# Nanobody variants against a Streptomyces nuclear transport factor 2 family protein

Target sequence: MATADRFRAAVDNRDLAALDDLFTDDIRFYSPVKFAPFEGKPLVLGLFGVLLRTFEDFRYIGEYTGAAQTSGDGASAPSAVLLFRARAGGRDIHGIDLLHFDDDGRIKEFTVMVRPQSAVQALGEAVRSGLVADGLLPASADR

Starting nanobody, numbered sequentially along the chain: EVQLVESGGGVVQPGGSLRLSCVASRITSNPDIIAWYRQTPGNQRDWLATITILGITFYADSVKGRFTVSRDNAKNTVYLQMNSLRPEDTALYYCRDQFDDYWGQGTLVTVSS

This is the structural model for those sequences.
Amino acid sequence: MATADRFRAAVDNRDLAALDDLFTDDIRFYSPVKFAPFEGKPLVLGLFGVLLRTFEDFRYIGEYTGAAQTSGDGASAPSAVLLFRARAGGRDIHGIDLLHFDDDGRIKEFTVMVRPQSAVQALGEAVRSGLVADGLLPASADR
Amino acid sequence: EVQLVESGGGVVQPGGSLRLSCVASRITSNPDIIAWYRQTPGNQRDWLATITILGITFYADSVKGRFTVSRDNAKNTVYLQMNSLRPEDTALYYCRDQFDDYWGQGTLVTVSS
Repeated sequence: MATADRFRAAVDNRDLAALDDLFTDDIRFYSPVKFAPFEGKPLVLGLFGVLLRTFEDFRYIGEYTGAAQTSGDGASAPSAVLLFRARAGGRDIHGIDLLHFDDDGRIKEFTVMVRPQSAVQALGEAVRSGLVADGLLPASADR
Repeated sequence: EVQLVESGGGVVQPGGSLRLSCVASRITSNPDIIAWYRQTPGNQRDWLATITILGITFYADSVKGRFTVSRDNAKNTVYLQMNSLRPEDTALYYCRDQFDDYWGQGTLVTVSS
């Protein structure tokens, strides 16, 4: 799938400008730590900025393509699942990126699922710390 | 648990303005990231604008230049200033805490001549 290949290349190169071109304006980002999505391309690009520098030894290890219902409205859309391995926060991560594409081939939903439970926690902590470091959130007084 | 309450909706003529408020209550600290959405009949909520607790704002292309989001952290309130309103802006408007997934109940805006 051409968009999945471009997405993988953008991730490999940490190329946020390429991601900006691949995402819809109203993209929904479904993280492994909460059920409801983050919405809107500017915030989602900020999340990717954190994620791309948080993952260590990141590599894609496989791909499936097809069609699946979106999480938003349940409509069937072209999709890809990209399997990956990585480390973050001292934890091994085994995960998938589920991409749903719009009619123009842009990514309208991005769903990341990871195992095990300790990796989910480590990613959640790293994402919040990264958003603080980037000036999007203030440091918490309740550490 | 956090509660978000929208207010300020009403009937306005095309070209008019409205300011919506989103008040957060039952909180120990202000919500980190608040977003505004609108929904017409059906199930699709459209993302419009986002503001962080530090005052950083983001806008959907469809409303950029016409809508402004702001916040008053002392009052736990986020505002949506809507200018140059069009009939297509008629919708139920919601605020949402993007990190903790709390939604308000919505406030209705009707733009009609």

All structures and effects on binding here are computed, not measured, and reflect how a structure prediction model judges each interface.

## CDR1 and CDR2 near target L137

In the binder's CDR2, L54 rests against target L137 and P138. What does the substitution L54N do?

Prediction: It is predicted to weaken binding, and the parent sequence, meaning the best design so far, stays as it is. The variant cannot be placed reliably on the target. Leucine and proline offer a nonpolar surface, which probably suits the polar amide of asparagine poorly.

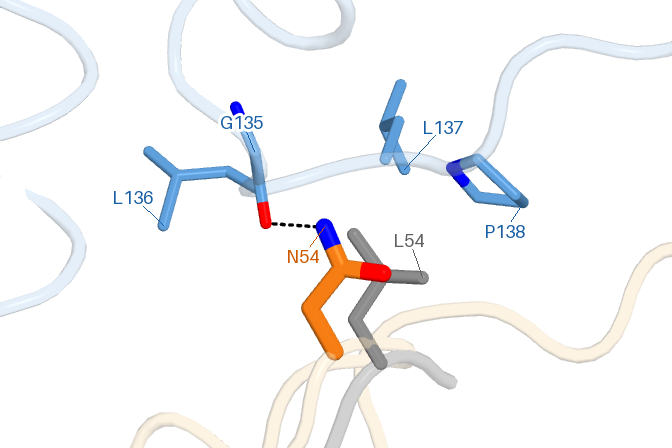
L54N beside target G135, L136, L137 and P138, with the old side chain gray, the new one orange and target residues blue. The close-ups each come from a single predicted structure, whose polar contacts are dashed; only those that persist from model to model count as bonds in the text.

Binder P31, in CDR1, has no consistent contact with the target. What is the effect of P31E?

Prediction: The predicted effect is strongly negative, with no dependable model of the complex. Contacts do not explain this. Proline restricts the backbone, so replacing it may alter the loop's shape in this particular sequence.

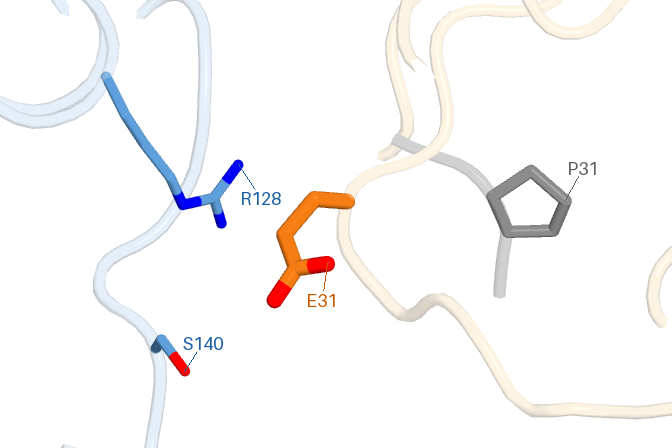
P31E laid onto the parent's pose, with target R128 and S140.

Next along CDR1, D32 forms a salt bridge with target R128 and touches L137. How does D32Y compare?

Prediction: Predicted binding is about the same, so the substitution is not kept. Y32 lies against target L137 and P138, while the salt bridge disappears and binder I33 loses contact with L137. In this parent, the ring's nonpolar contact may roughly offset those losses.

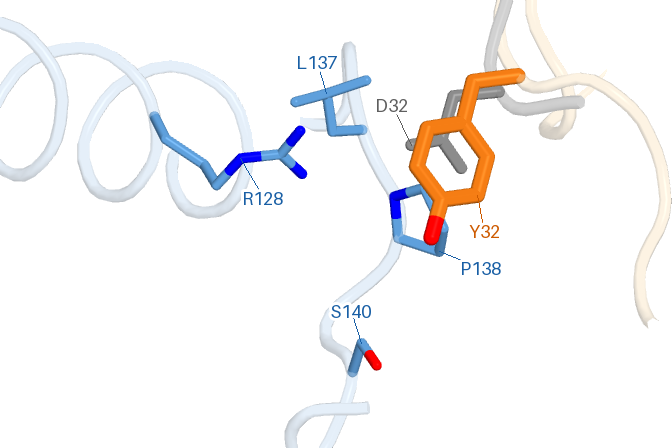
D32Y with target R128, L137, P138 and S140.

D32E keeps the charge of the same aspartate, the partner of target R128 and L137, but lengthens the side chain. What follows?

Prediction: The predicted effect is essentially neutral, and D32 stays. E32 makes no lasting contact, and binder D101 loses its salt bridge with target K34. Meanwhile binder Q44 gains a hydrogen bond to target R28, and binder Q98 meets F38 and L43. These shifts may balance out, and the R128 bridge appears dispensable here.

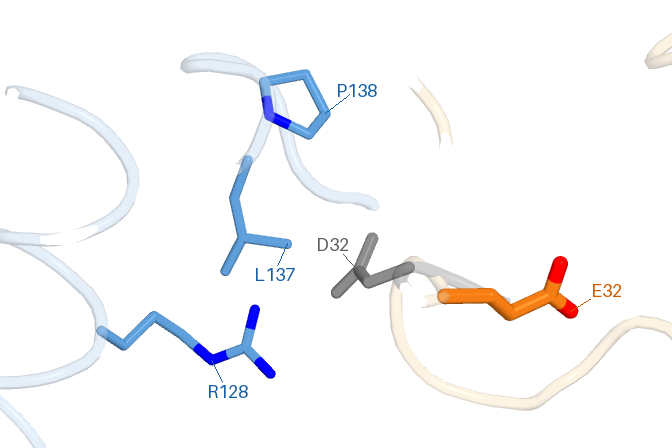
D32E with target R128, L137 and P138.

## The target loops bearing K34 and L136

Binder D32 contacts target R128 and L137, I33 touches L43 and L137, and I56 in CDR2 touches L136. In CDR3, D101 pairs with target K34 and sits against A36. What happens when D32P, I33V, I56A and D101K are combined?

Prediction: Together they are predicted to weaken binding greatly, and no reliable bound arrangement emerges. Two nonpolar side chains shrink, proline constrains CDR1, and a positive charge replaces the partner of target K34. Any of these could contribute, and the variant does not separate them.

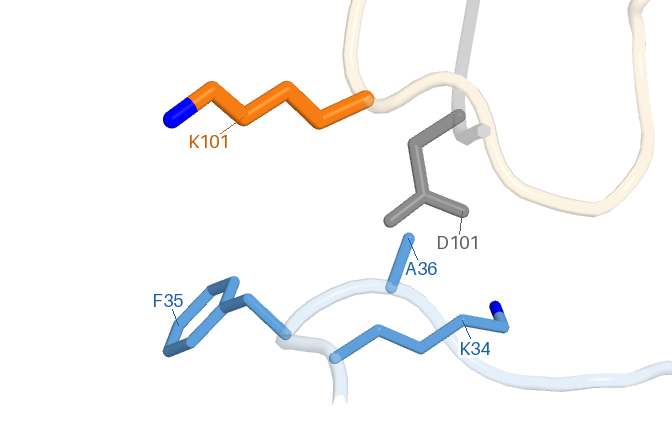
D101K laid onto the parent's pose, with target K34, F35 and A36.

What about D101E alone, which puts a longer acid in place of the aspartate that meets target K34 and A36?

Prediction: The predicted effect is negative, and the binder's position becomes uncertain. Because the charge is unchanged, side-chain length probably matters. The shorter aspartate may fit better beside A36 while reaching K34.

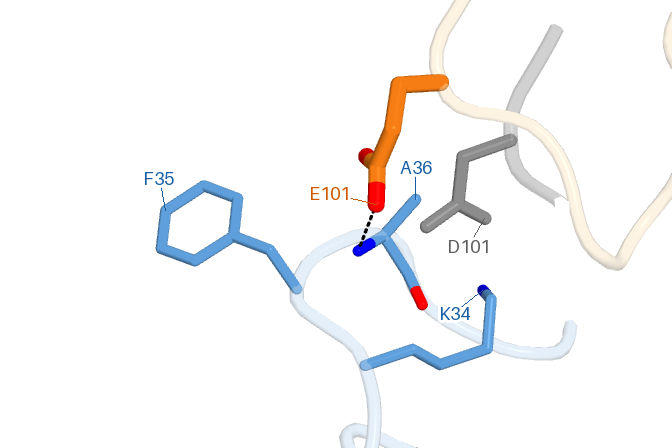
D101E with target K34, F35 and A36.

Binder I56 leans on target L136. How does the variant I56R fare?

Prediction: Binding is predicted to weaken, and the complex is not modelled with confidence. A long, charged side chain is probably a poor neighbor for the leucine, since burying its charge would cost favorable interactions with water.

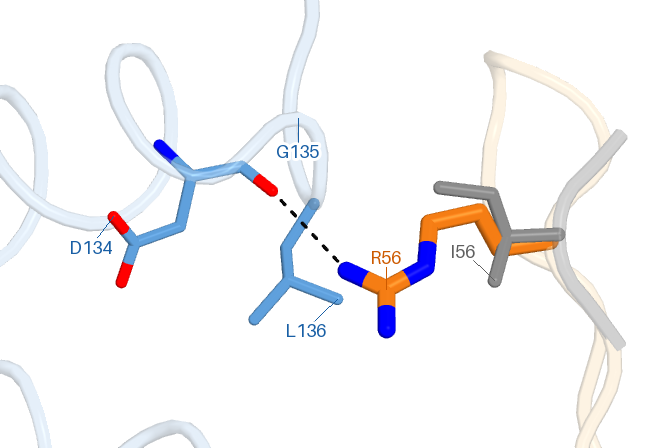
I56R with target D134, G135 and L136.

Also in CDR2, T52 only grazes target L136. What does T52L change?

Prediction: It is predicted to strengthen binding greatly, and this variant becomes the parent sequence. L52 sits firmly against target L136. Elsewhere, binder Q44 gains a hydrogen bond to target R28, while I33 loses contact with L137 and W47 with P42. The likely reason for the gain is that leucine, longer than threonine and without its hydroxyl, covers a nonpolar surface that was mostly out of reach.

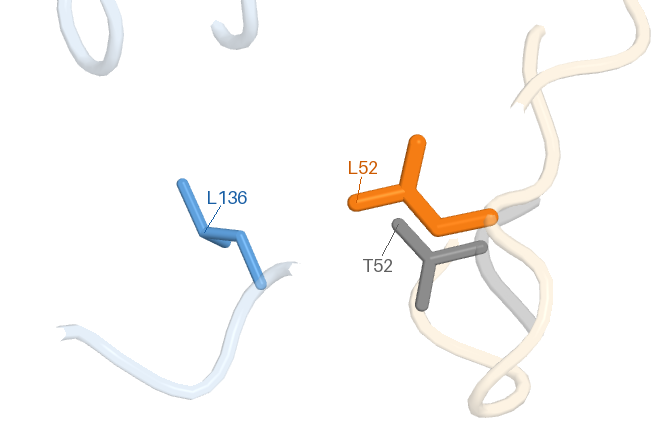
T52L with target L136.

## Around target F38, L43 and L136

In the current parent, F99 of the binder's CDR3 lies against target F38. What is the effect of F99L?

Prediction: The predicted effect is positive, and L99 joins L52 in the parent sequence. Leucine contacts the same F38, so no new partner explains the gain. A smaller, more flexible nonpolar side chain may simply fit against the target's ring more comfortably.

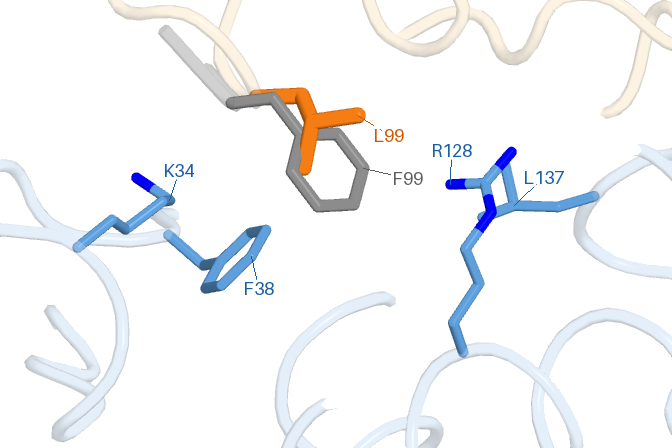
F99L with target K34, F38, R128 and L137.

Binder F58, in CDR2, covers P42 and L43 on a target helix. What does F58M do there?

Prediction: Little change in binding is predicted, and the parent keeps F58. M58 touches the same residues, which suggests that this patch accepts a sizeable nonpolar side chain with or without a ring.

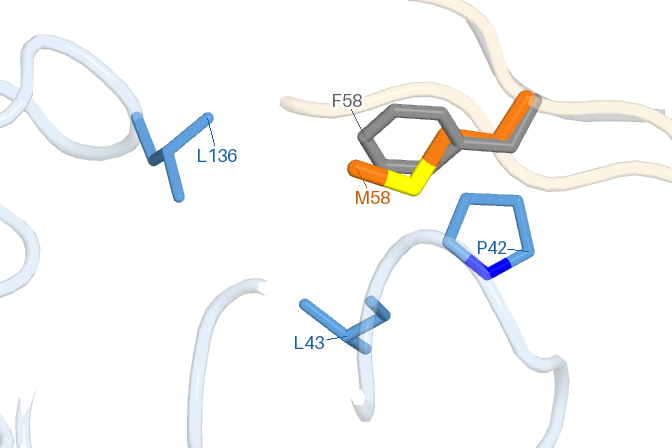
F58M with target P42, L43 and L136.

Binder T50 brushes target E39, I53 touches P138 and L99 touches F38. R96, in CDR3, forms a salt bridge with target E39 and a hydrogen bond to the backbone of P37, though it lies near the like-charged K34. How do T50N, I53E, R96W and L99I act together?

Prediction: The predicted effect is strongly negative, and no trustworthy placement is found. Tryptophan cannot reproduce arginine's salt bridge, and glutamate brings charge to a nonpolar contact. Both are plausible causes, but no substitution is tested alone.

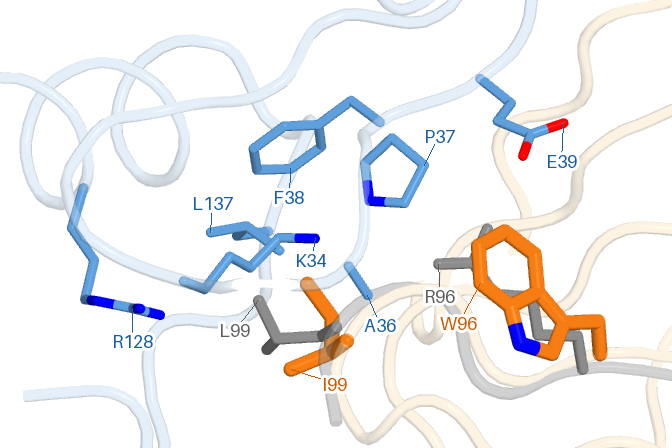
R96W and L99I with target K34, A36, P37, F38, E39, R128 and L137.

Binder L52 meets target L136, and L54 meets L137 and P138. R96 bonds to target P37 and E39, while D101 in this parent touches A36. What comes of combining L52M, L54M, R96T and D101V?

Prediction: This set is predicted to weaken binding sharply, leaving the bound arrangement unresolved. The methionines remain nonpolar, whereas the other substitutions strip charges from CDR3. Losing the pairing with target E39 may matter, although the individual effects cannot be told apart.

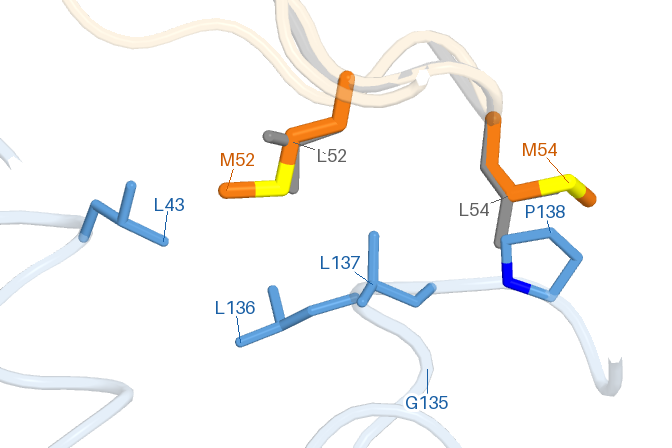
L54M and L52M laid onto the parent's pose, with target L43, G135, L136, L137 and P138.

In CDR1, I33 touches target L43. What happens with I33L, which changes only the branching of the side chain?

Prediction: Binding is predicted to weaken greatly. L33 still touches target L43, but binder L54 loses L137 and binder Q98 loses its hydrogen bond to the backbone of E39. Isoleucine branches close to the backbone, and that shape may help seat the neighboring loops against the target.

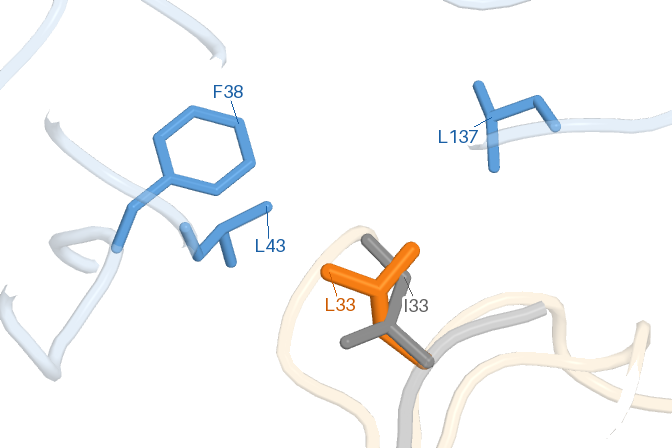
I33L with target F38, L43 and L137.

How does L52V, a shortening of the leucine that rests on target L136, affect the interface?

Prediction: The predicted effect is negative, so L52 stays. V52 still reaches L136, but the surrounding contacts shift. Binder I56 loses L136, L54 trades L137 for G135, and Q44 loses a hydrogen bond to target D73, while D32 gains P138 and I33 gains L137. Valine is shaped much like the original threonine, so leucine's advantage probably lies in its reach as well as its nonpolar character.

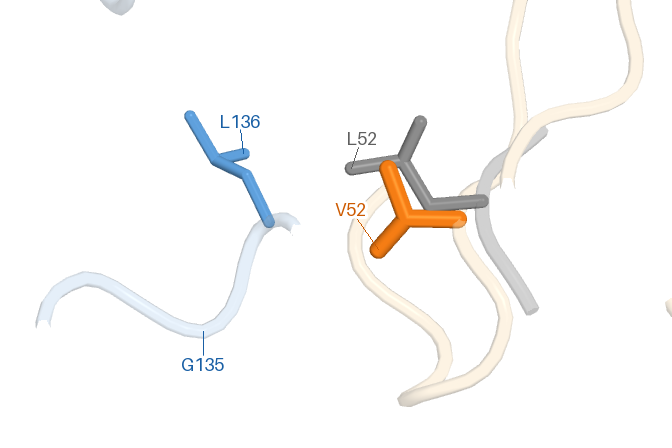
L52V with target G135 and L136.

## Near target P138 and K34

Binder N30 and P31 make no consistent contact, I53 touches target P138, and F58 covers P42 and L43. What is the combined effect of N30S, P31E, I53F and F58M?

Prediction: The combination is predicted to strengthen binding, and all four substitutions enter the parent sequence. F53 lies against target P138 and R143, S30 skims R143, E31 has no regular partner, and M58 keeps P42 and L43. Binder D32 gains P138 and now forms a salt bridge with R143, and I33 gains F38 and L137. Binder L54 loses L137, and I56 loses L136.

An aromatic ring can lie flat against both proline and arginine, so F53 is a plausible contributor, but it is not tested alone. F58M by itself made little difference, and P31E was strongly unfavorable in the starting design, so its effect appears to depend on the surrounding sequence.

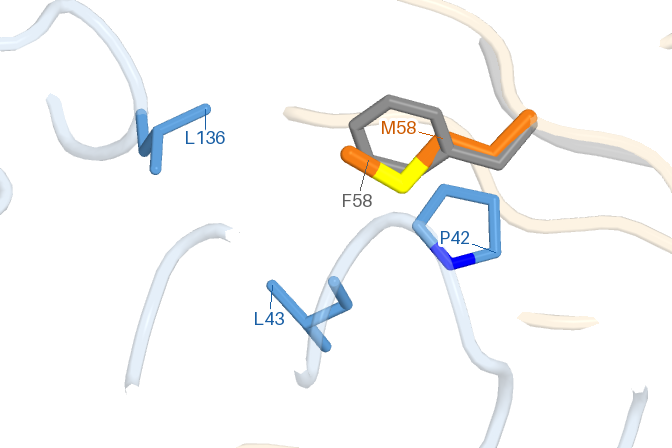
F58M with target P42, L43 and L136.

Binder D32 now pairs with target R143 and touches L137 and P138, while I33 meets F38, L43 and L137. F53 contacts P138 and R143, and L54 contacts P138. What do D32Y, I33L, F53L and L54Y do together?

Prediction: A large weakening of binding is predicted, with no reliable model of the complex. The variant removes both the acid and the ring that meet target R143. It also includes I33L, which was damaging alone in an earlier parent, though its share here is unknown.

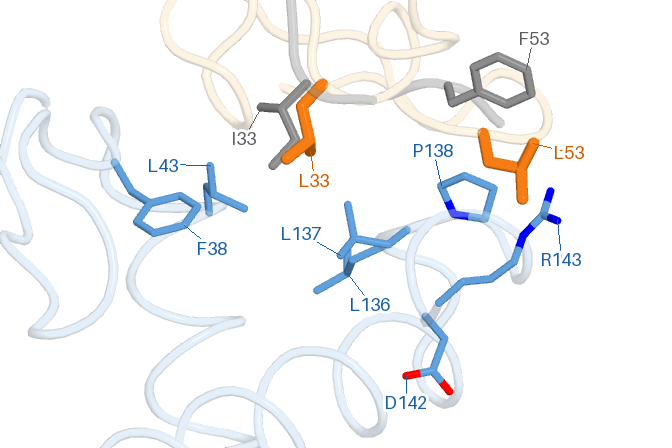
F53L and I33L with target F38, L43, L136, L137, P138, D142 and R143.

What does D32Y do alone in this parent, where the aspartate contacts target L137, P138 and R143?

Prediction: The predicted effect is strongly negative, and the binder has no well-defined position. The same substitution was neutral in the starting design, where D32 paired with target R128. The R143 bridge may matter more, or the remodelled surroundings, which include binder F53, may leave no room for tyrosine.

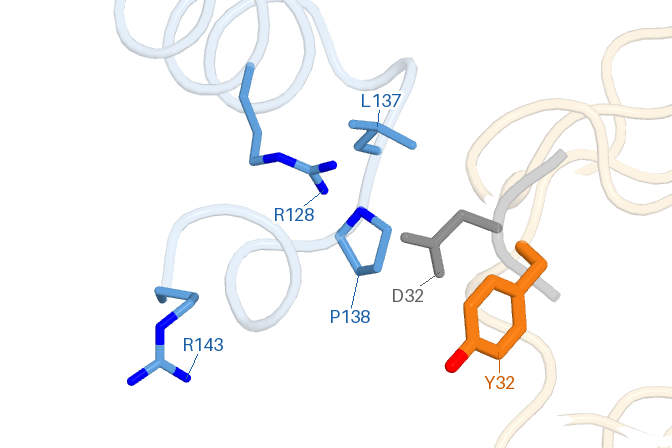
D32Y with target R128, L137, P138 and R143.

Binder D101 here forms a salt bridge with target K34 and sits against A36. How does D101Y fare?

Prediction: It is predicted to weaken binding severely, and the variant cannot be placed with confidence. Tyrosine removes the charge and adds bulk. Along with the result for glutamate, this suggests that the site prefers a short acidic side chain.

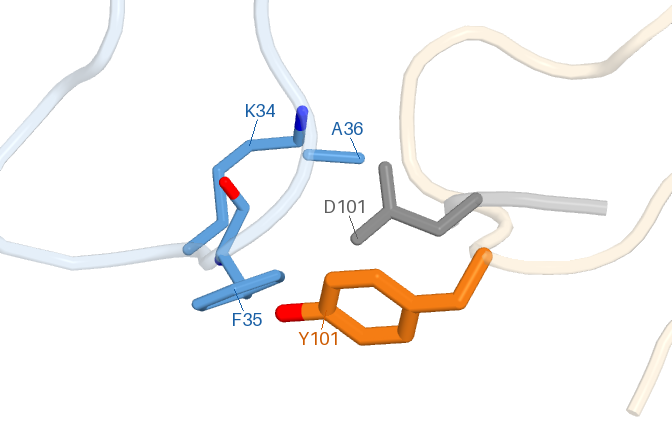
D101Y laid onto the parent's pose, with target K34, F35 and A36.

## What this target wants from a binder

The best design overall carries N30S, P31E, T52L, I53F, F58M and F99L. It is predicted to bind much more strongly than the starting nanobody, and its interface is modelled with confidence.

Final sequence: EVQLVESGGGVVQPGGSLRLSCVASRITSSEDIIAWYRQTPGNQRDWLATILFLGITMYADSVKGRFTVSRDNAKNTVYLQMNSLRPEDTALYYCRDQLDDYWGQGTLVTVSS

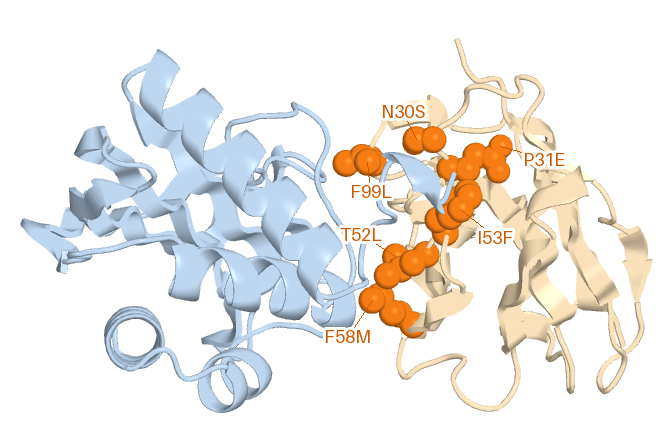
The whole final complex, with the target pale blue, the binder pale orange and side chains that differ from the start shown as orange spheres.

The predictions favor well-fitted nonpolar side chains over target F38, P42, L43 and the L136 to P138 loop. On the binder, that means leucine at 52 for L136, leucine at 99 for F38, isoleucine at 33 between F38, L43 and L137, and leucine at 54 for P138. Position 58 accepts phenylalanine or methionine. Phenylalanine at 53 suits P138 and R143, although its support comes only from combined substitutions.

Around these contacts, the models favor matched charges: binder D32 with target R143, D101 with K34, and R96 with E39, the last changed only alongside other positions. Binder Q98 adds backbone hydrogen bonds at target K34 and E39. In the framework, Y37 meets target E39, Q44 meets R28 and D73, W47 meets G40 and P42, and D61 meets D25, but no variant tests them.

The predictions argue against asparagine at binder position 54, arginine at 56, shorter side chains at 52, larger ones at 101 and even the small change to leucine at 33. Substitutions at 31 and 32 are best judged afresh in each parent sequence, because their predicted effects appear to depend on the rest of the interface.